Mutations in a minibinder against a bacterial MGMT family protein

Target, the MGMT family protein: MTTLTDDFACEVLSVVAEIPEGRVATYGQIARLVGKEKNARLVAKILSRAEYYGHFPCHRVVNHVGRLAPHWPEQAFLLFREGVDLKPDGCVDLKKFQWD

Starting minibinder, 93 residues: MKVKSIEVYEDEDGTILIDIEYEDGSDLIIEAELGELEVFFLINKNIIANASGLIKKLRKASKEAKSKKELAESLKKILRASLPDAEFKVNLQ

Predicted complex (target, then binder):
Amino acid sequence: MTTLTDDFACEVLSVVAEIPEGRVATYGQIARLVGKEKNARLVAKILSRAEYYGHFPCHRVVNHVGRLAPHWPEQAFLLFREGVDLKPDGCVDLKKFQWD
Amino acid sequence: MKVKSIEVYEDEDGTILIDIEYEDGSDLIIEAELGELEVFFLINKNIIANASGLIKKLRKASKEAKSKKELAESLKKILRASLPDAEFKVNLQ
Repeated sequence: MTTLTDDFACEVLSVVAEIPEGRVATYGQIARLVGKEKNARLVAKILSRAEYYGHFPCHRVVNHVGRLAPHWPEQAFLLFREGVDLKPDGCVDLKKFQWD
Repeated sequence: MKVKSIEVYEDEDGTILIDIEYEDGSDLIIEAELGELEVFFLINKNIIANASGLIKKLRKASKEAKSKKELAESLKKILRASLPDAEFKVNLQ
């Protein structure tokens, strides 16, 4: 039996804040780091609410194939300014840019 | 607080997840398994207190269900009865 705490969203967002400029992480990677390795959707939901908690480099988070968030046209530009280029299909090359 | 939508889905382990989204952007997120129920909130902590009766019913269903199928059916019935005006989506399996 577990009681909900307000620290969980902050735990996820603190991991996001550690992603280095010029690198990306996947939703699944973040989920693993916070102990919810099989629920990347929970991470994505938290990131969609990040503005309520502060300013976080959410543009550095992509899906498991490097695809950018839908409905966020500025994300590509933010990544480009950090030296993260996109493949012709619009995805980040995870072999090159994924945070280790 | 007014509920906008409810989504019921599974994670990769088959754990049932319930995302109750409120009109103010808050979420009550519930992970349900046989015998166990875990509750998270996003944004407004007061939704926990306001939903305490619902959480109690869902926890009882988790403790009483004999199978995941029975659990899923019980959770859906409780949610539909408790929040009949919310947009309701199910994506199990």

The site combined the target's N-terminal segment with a basic surface formed by K36, K38, R41, K45 and R49. Target L4, F8, L42, I46, Y52 and Y53 offered nonpolar and aromatic surface. The starting binder met the basic residues with acidic side chains spread across its sheet, while its strand 4 and the following loop lay against the nonpolar ones. All structures and binding outcomes here were computed, not measured.

Trial 1 introduced E38N/L42F into binder strand 4 and gave a poorer predicted binder than the start. E38 had formed a salt bridge with target K36, and binder L42 had rested against target K45 and I46. The variant could not be placed reliably, so the lost charge and the larger ring both remained possible causes. The start stayed the current lead.

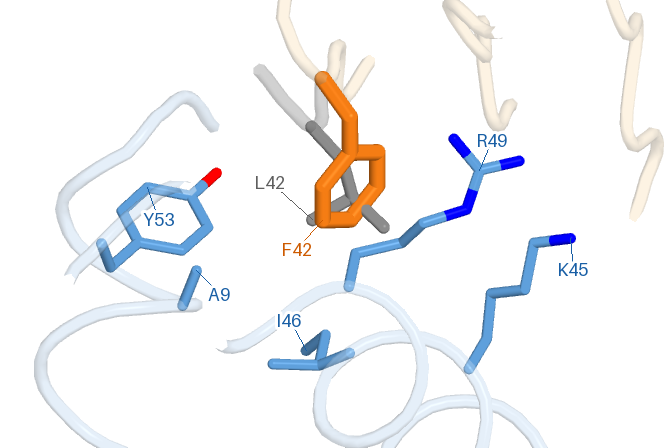
L42F near target K45, I46 and R49, with the old side chain gray, the new one orange and target residues blue. The close-ups each come from a single predicted structure, whose polar contacts are dashed; the text follows the consensus of the predictions, so the two can differ.

With E31V/F41Y in trial 2, the modelled interface improved, and the pair was carried forward. On strand 3, position 31 exchanged a salt bridge to target K36 for contact with target N39. Y41 retained the ring's contacts with target L4, T5 and D6 and added a hydrogen bond to the D6 backbone. That bond may have helped, although neither mutation was tested alone and other contacts also shifted.

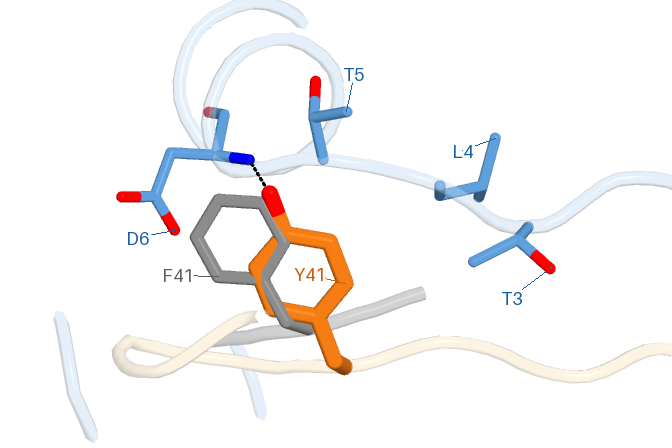
F41Y beside target L4, T5 and D6.

Trial 3, R59W in binder helix 1, left predicted binding about the same and was not kept. Arginine and tryptophan both lay against target M1, so the large ring found no new partner at this end of the chain.

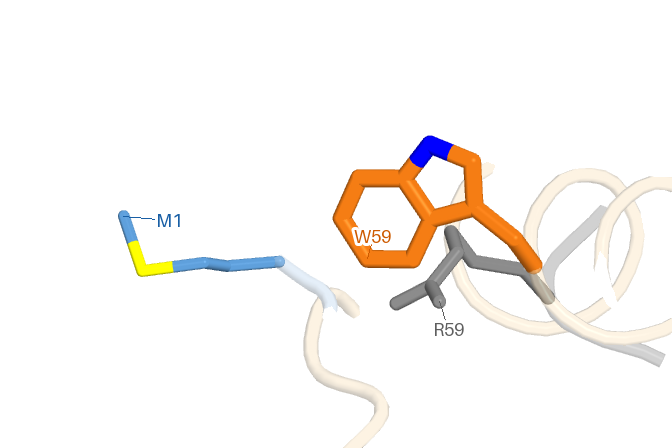
R59W beside target M1.

Y41K/L42G, in trial 4, was expected to reduce affinity and was dropped. Of the tyrosine's partners, K41 retained only target T5, and the hydrogen bond disappeared. G42, having no side chain, gave up the leucine's contacts with target K45 and I46. Thinner packing along strand 4 was a plausible cause, from either mutation or both.

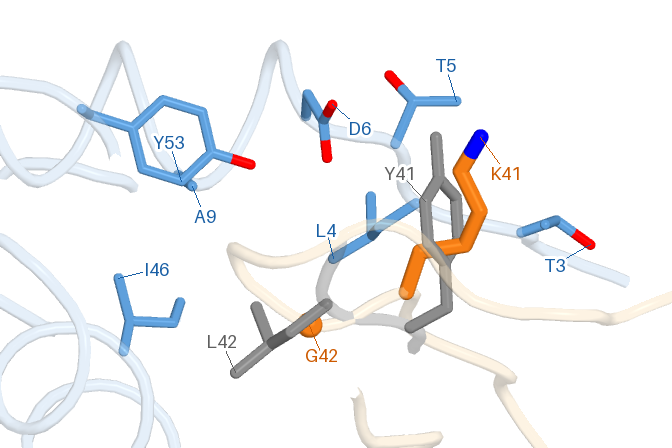
Y41K/L42G with target L4, T5, D6 and I46.

Trial 5 combined L37R/Y41F and produced a far poorer predicted binder, with no dependable placement on the target. L37, on strand 4, had only grazed target M1, while Y41 had hydrogen bonded to target D6. Phenylalanine at 41 had been compatible with the starting complex, which cast suspicion on the arginine without isolating it.

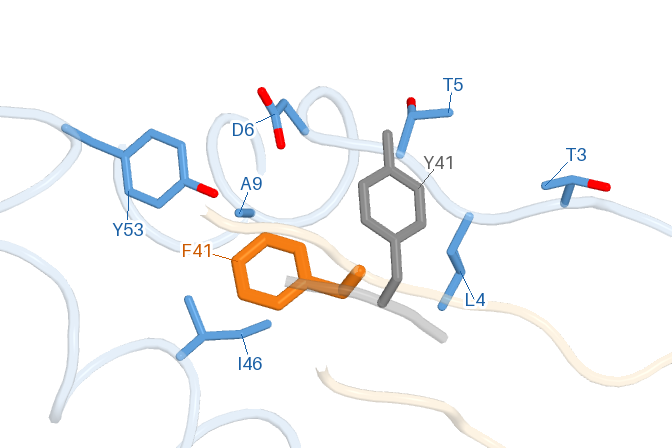
Y41F near target L4, T5 and D6.

In trial 6, D19N/L42I made little difference to the modelled interface, and the current lead stood. On strand 2, neutral N19 still touched target K45 but lost the salt bridge. I42 preserved the contacts with target K45 and I46 and also reached R49. Both mutations may have been tolerated, or their effects may have cancelled.

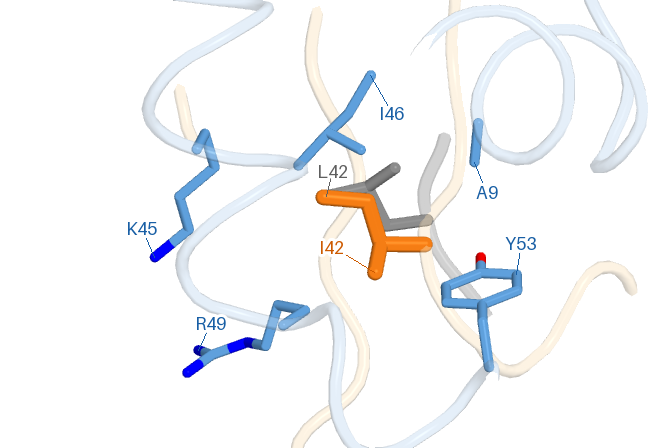
L42I among target K45, I46 and R49.

The modelled interface deteriorated sharply with L17V/L37R in trial 7. L17, on strand 2, had lain against target R41 and L42, which a shorter valine might struggle to reach, but no trustworthy complex emerged to show this. The recurrence of L37R in a large loss suggested that arginine was unsuitable there, though the leucine's marginal target contact did not explain why.

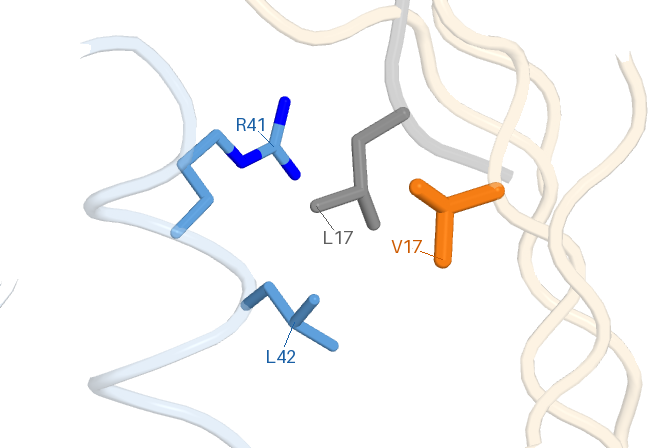
L17V beside target R41 and L42.

Trial 8, G25Q/E38L, was expected to reduce affinity greatly. The backbone of G25, on strand 3, had hydrogen bonded to target R49, and E38 had paired with target K36. Glutamine cannot adopt every backbone shape open to glycine, and leucine cannot form a salt bridge. Either might have mattered, but the variant's binding position was too uncertain to tell.

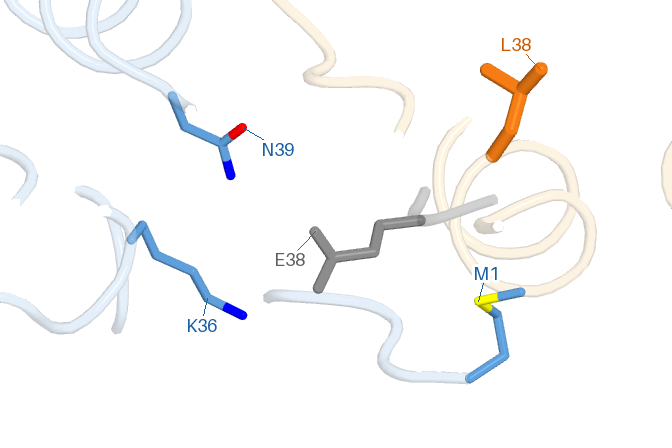
E38L near target M1, K36 and N39, with the variant superimposed on the earlier design's pose.

Trial 9 made D11E/L37I, a better predicted binder that became the current lead. On strand 1, D11 had scarcely reached target R41, whereas glutamate, longer by a methylene group, formed a salt bridge with it. I37 had no persistent target contact, which made the added reach at 11 the likelier explanation.

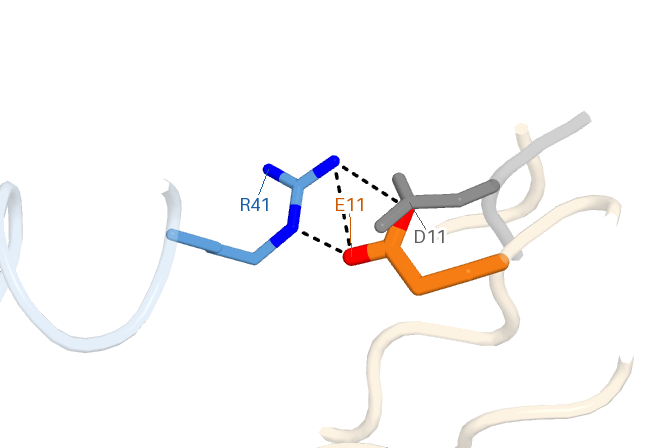
D11E beside target R41.

Y41P, alone in trial 10, was expected to enhance affinity and was retained. In the current lead, Y41 had by then only a glancing contact with target D7; proline settled against target L4. Binder E7 and Y9 also engaged target K45, while binder D27 and L42 lost interactions with it. The compact ring and restricted backbone of proline may have seated the sheet more favorably.

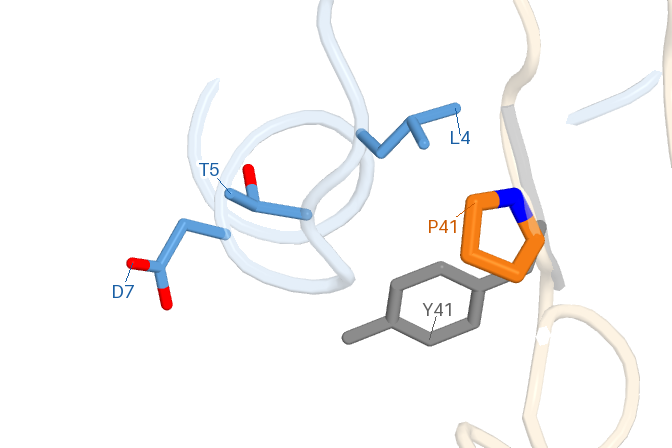
Y41P with target L4, T5 and D7.

Trial 11, E21Y/F40T, left expected affinity essentially unchanged and was not adopted. On strand 2, Y21 lay against target R49 in place of the glutamate's salt bridge. On strand 4, the smaller T40 kept the phenylalanine's contact with target L42 but lost F8. A new salt bridge between binder K45 and target D7 may have offset these losses.

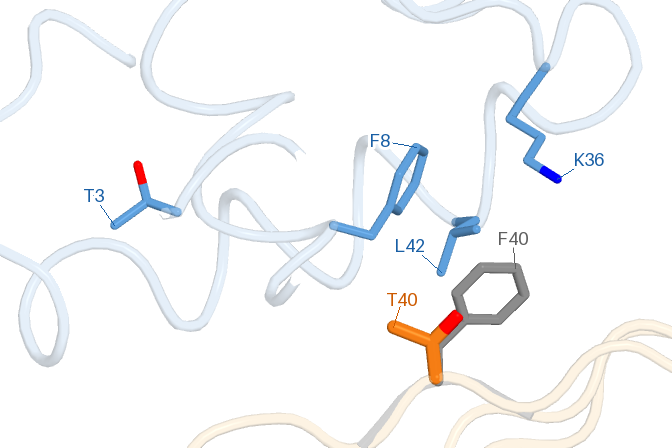
F40T near target F8, K36 and L42.

In trial 12, the reversion E11D made the modelled interface deteriorate markedly. The salt bridge to target R41 gave way to faint contact with target K38 and R41. Binder E33 also lost its pairing with target K38, and binder L42 its contact with target R49. Since the charge was unchanged, side-chain length appeared to be what mattered, and E11 stayed.

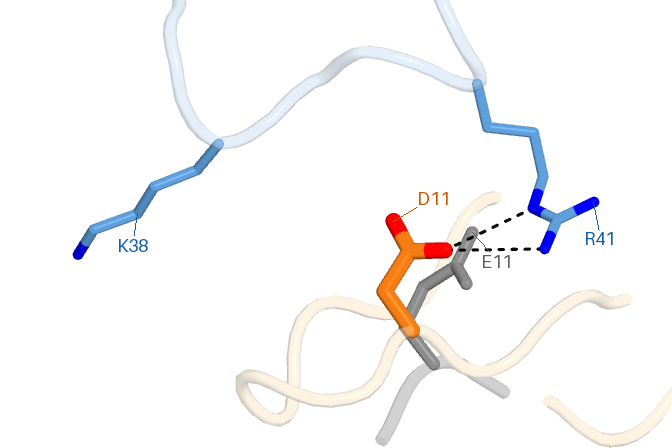
E11D beside target K38 and R41.

T15I/F40M gave a poorer predicted binder in trial 13. Position 15, on strand 2, only skimmed target K38 and N39 with either residue. F40 had contacted target F8 and L42, while M40 reached target L4, F8, A9 and I46. The salt bridge from binder E33 to target K38 was lost, and the methionine's wider reach brought no net benefit to the pair.

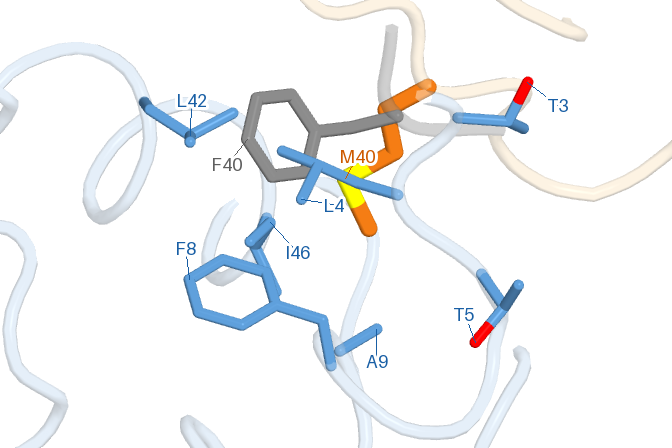
F40M among target L4, F8, A9, L42 and I46.

Trial 14 tested L42F alone, and it was expected to reduce affinity substantially. The leucine had fitted against target I46 and R49; phenylalanine kept I46 but exchanged R49 for target T5. Binder E21 and I43 also lost interactions with target R49, and binder F40 left target F8. Given the earlier tolerance of isoleucine, the aromatic ring was probably too bulky here.

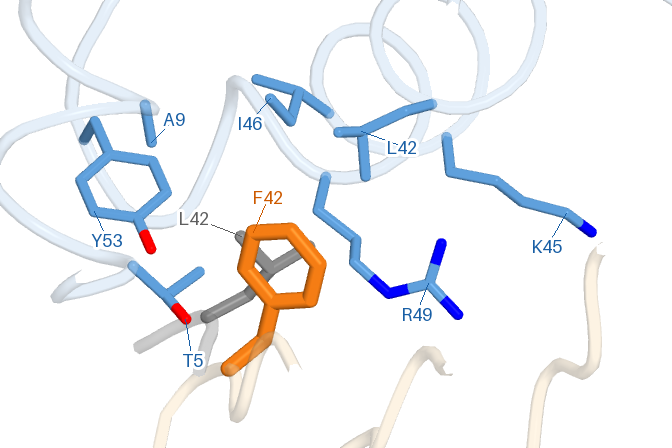
L42F with target T5, I46 and R49.

With F40I/I43M in trial 15, the modelled interface deteriorated. I40 held target L42 but not F8. In the loop after strand 4, I43 had nestled against target R49, Y52 and Y53; M43 packed only against Y52, although its backbone hydrogen bonded to both tyrosines. Losing target F8 had been tolerated in trial 11, which pointed tentatively to the loop mutation.

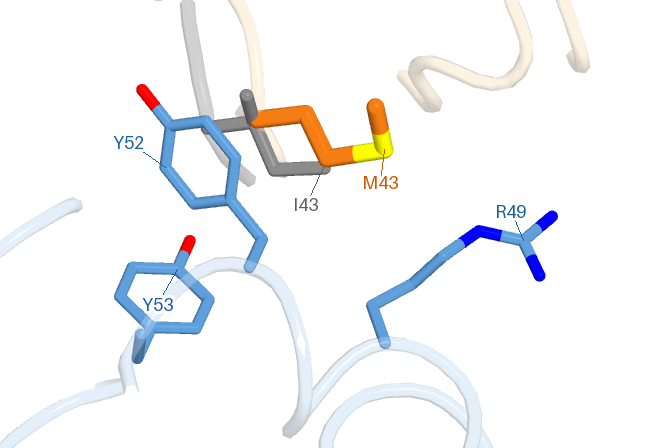
I43M beside target R49, Y52 and Y53.

Trial 16 introduced F40Y, a predicted binder on a par with the current lead, so F40 remained. Tyrosine preserved the ring's contacts with target F8 and L42 and added a hydrogen bond to target K36. That bond may have merely repaid the cost of taking polar groups out of water.

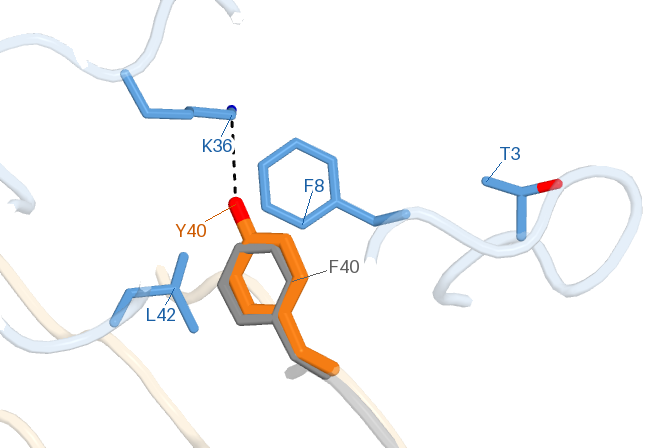
F40Y with target F8, K36 and L42.

V31L/I43F, in trial 17, yielded a much poorer predicted binder. Position 31 remained at the fringe of target N39. F43 kept the packing against target R49, Y52 and Y53 and added I46, but lost the backbone hydrogen bond to Y53. Binder Y9, L17 and E33 lost interactions too, suggesting that the added bulk displaced the sheet.

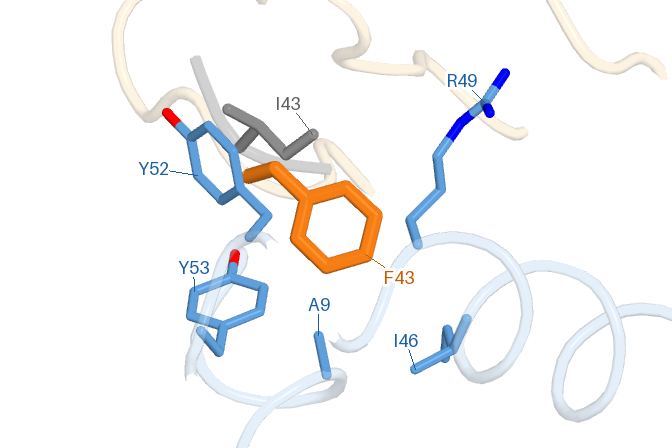
I43F among target I46, R49, Y52 and Y53.

In trial 18, E38R/Q93E caused the modelled interface to deteriorate severely. Reversing the charge at 38 replaced the salt bridge to target K36 with one to target E37, plus contact with target T2. Terminal Q93 had hardly met target R41, and E93 had no lasting partner. Binder E33 and L42 lost their holds on target K38 and R49, respectively. A positive charge near the target's lysines was a plausible, unisolated cause.

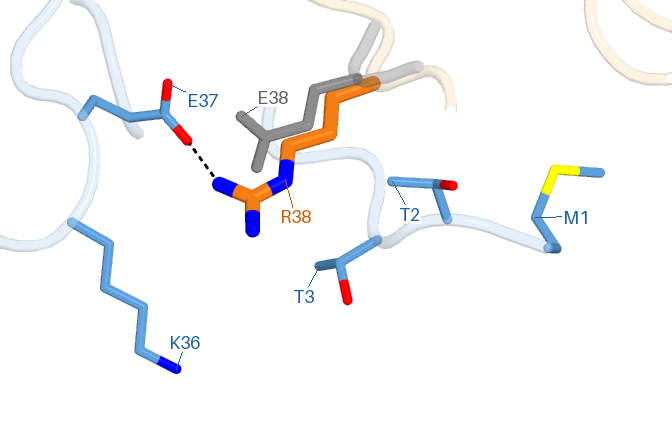
E38R near target T2, K36 and E37.

Trial 19 made F40M by itself, which was expected to reduce affinity and was discarded. As in trial 13, methionine kept target F8 and gained L4, A9 and I46 while leaving target L42. Both variants at 40 that had matched the current lead retained target L42, so that contact may have mattered more than a wider spread. Ordering a flexible methionine may also have carried a cost.

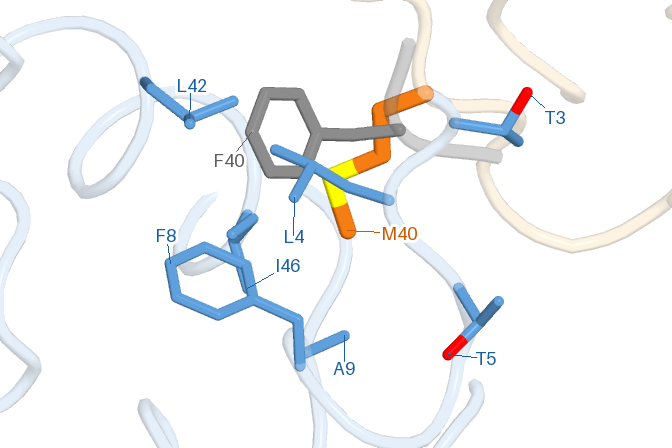
F40M with target L4, F8, A9, L42 and I46.

The best design overall came from trial 10 and carried D11E/E31V/L37I/F41P relative to the start. It was a far better predicted binder than the starting design, with a confidently modelled interface.

Final minibinder: MKVKSIEVYEEEDGTILIDIEYEDGSDLIIVAELGEIEVFPLINKNIIANASGLIKKLRKASKEAKSKKELAESLKKILRASLPDAEFKVNLQ

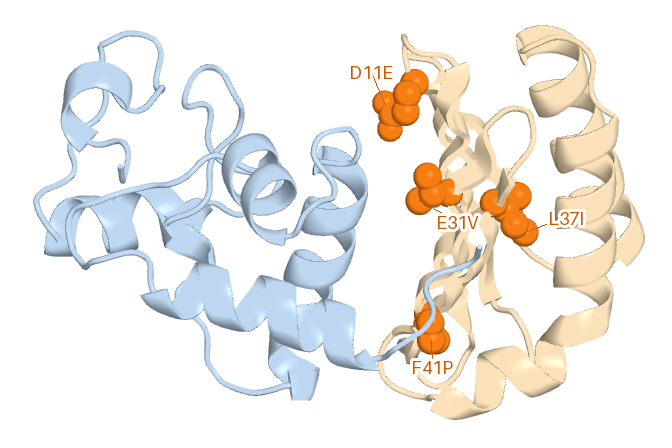
The whole final complex, with the target pale blue, the binder pale orange and side chains that differ from the start as orange spheres.

Against this target, the predictions favored an acidic sheet that could reach the basic side chains. The clearest requirement was glutamate rather than aspartate at binder position 11, opposite target R41. Binder E7 and D19 paired with target K45, binder E21 and D27 with target R49, binder E33 with target K38, and binder E38 with target K36. Not every charge appeared essential, since neutral residues at 19 and 21 were tolerated in paired mutations.

Beside those charges, the predictions favored closely fitting nonpolar residues: proline at 41 against target L4, leucine or possibly isoleucine at 42 against target I46 and R49, and isoleucine at 43 against target R49, Y52 and Y53. Phenylalanine or tyrosine suited position 40, joining binder L17 and I29 around target L42. The predictions disfavored methionine at 40 and phenylalanine at 42, each tested alone. On the weaker evidence of paired mutations, they also argued against arginine at 37, removing the acid at 38, glycine at 42, and methionine or phenylalanine at 43.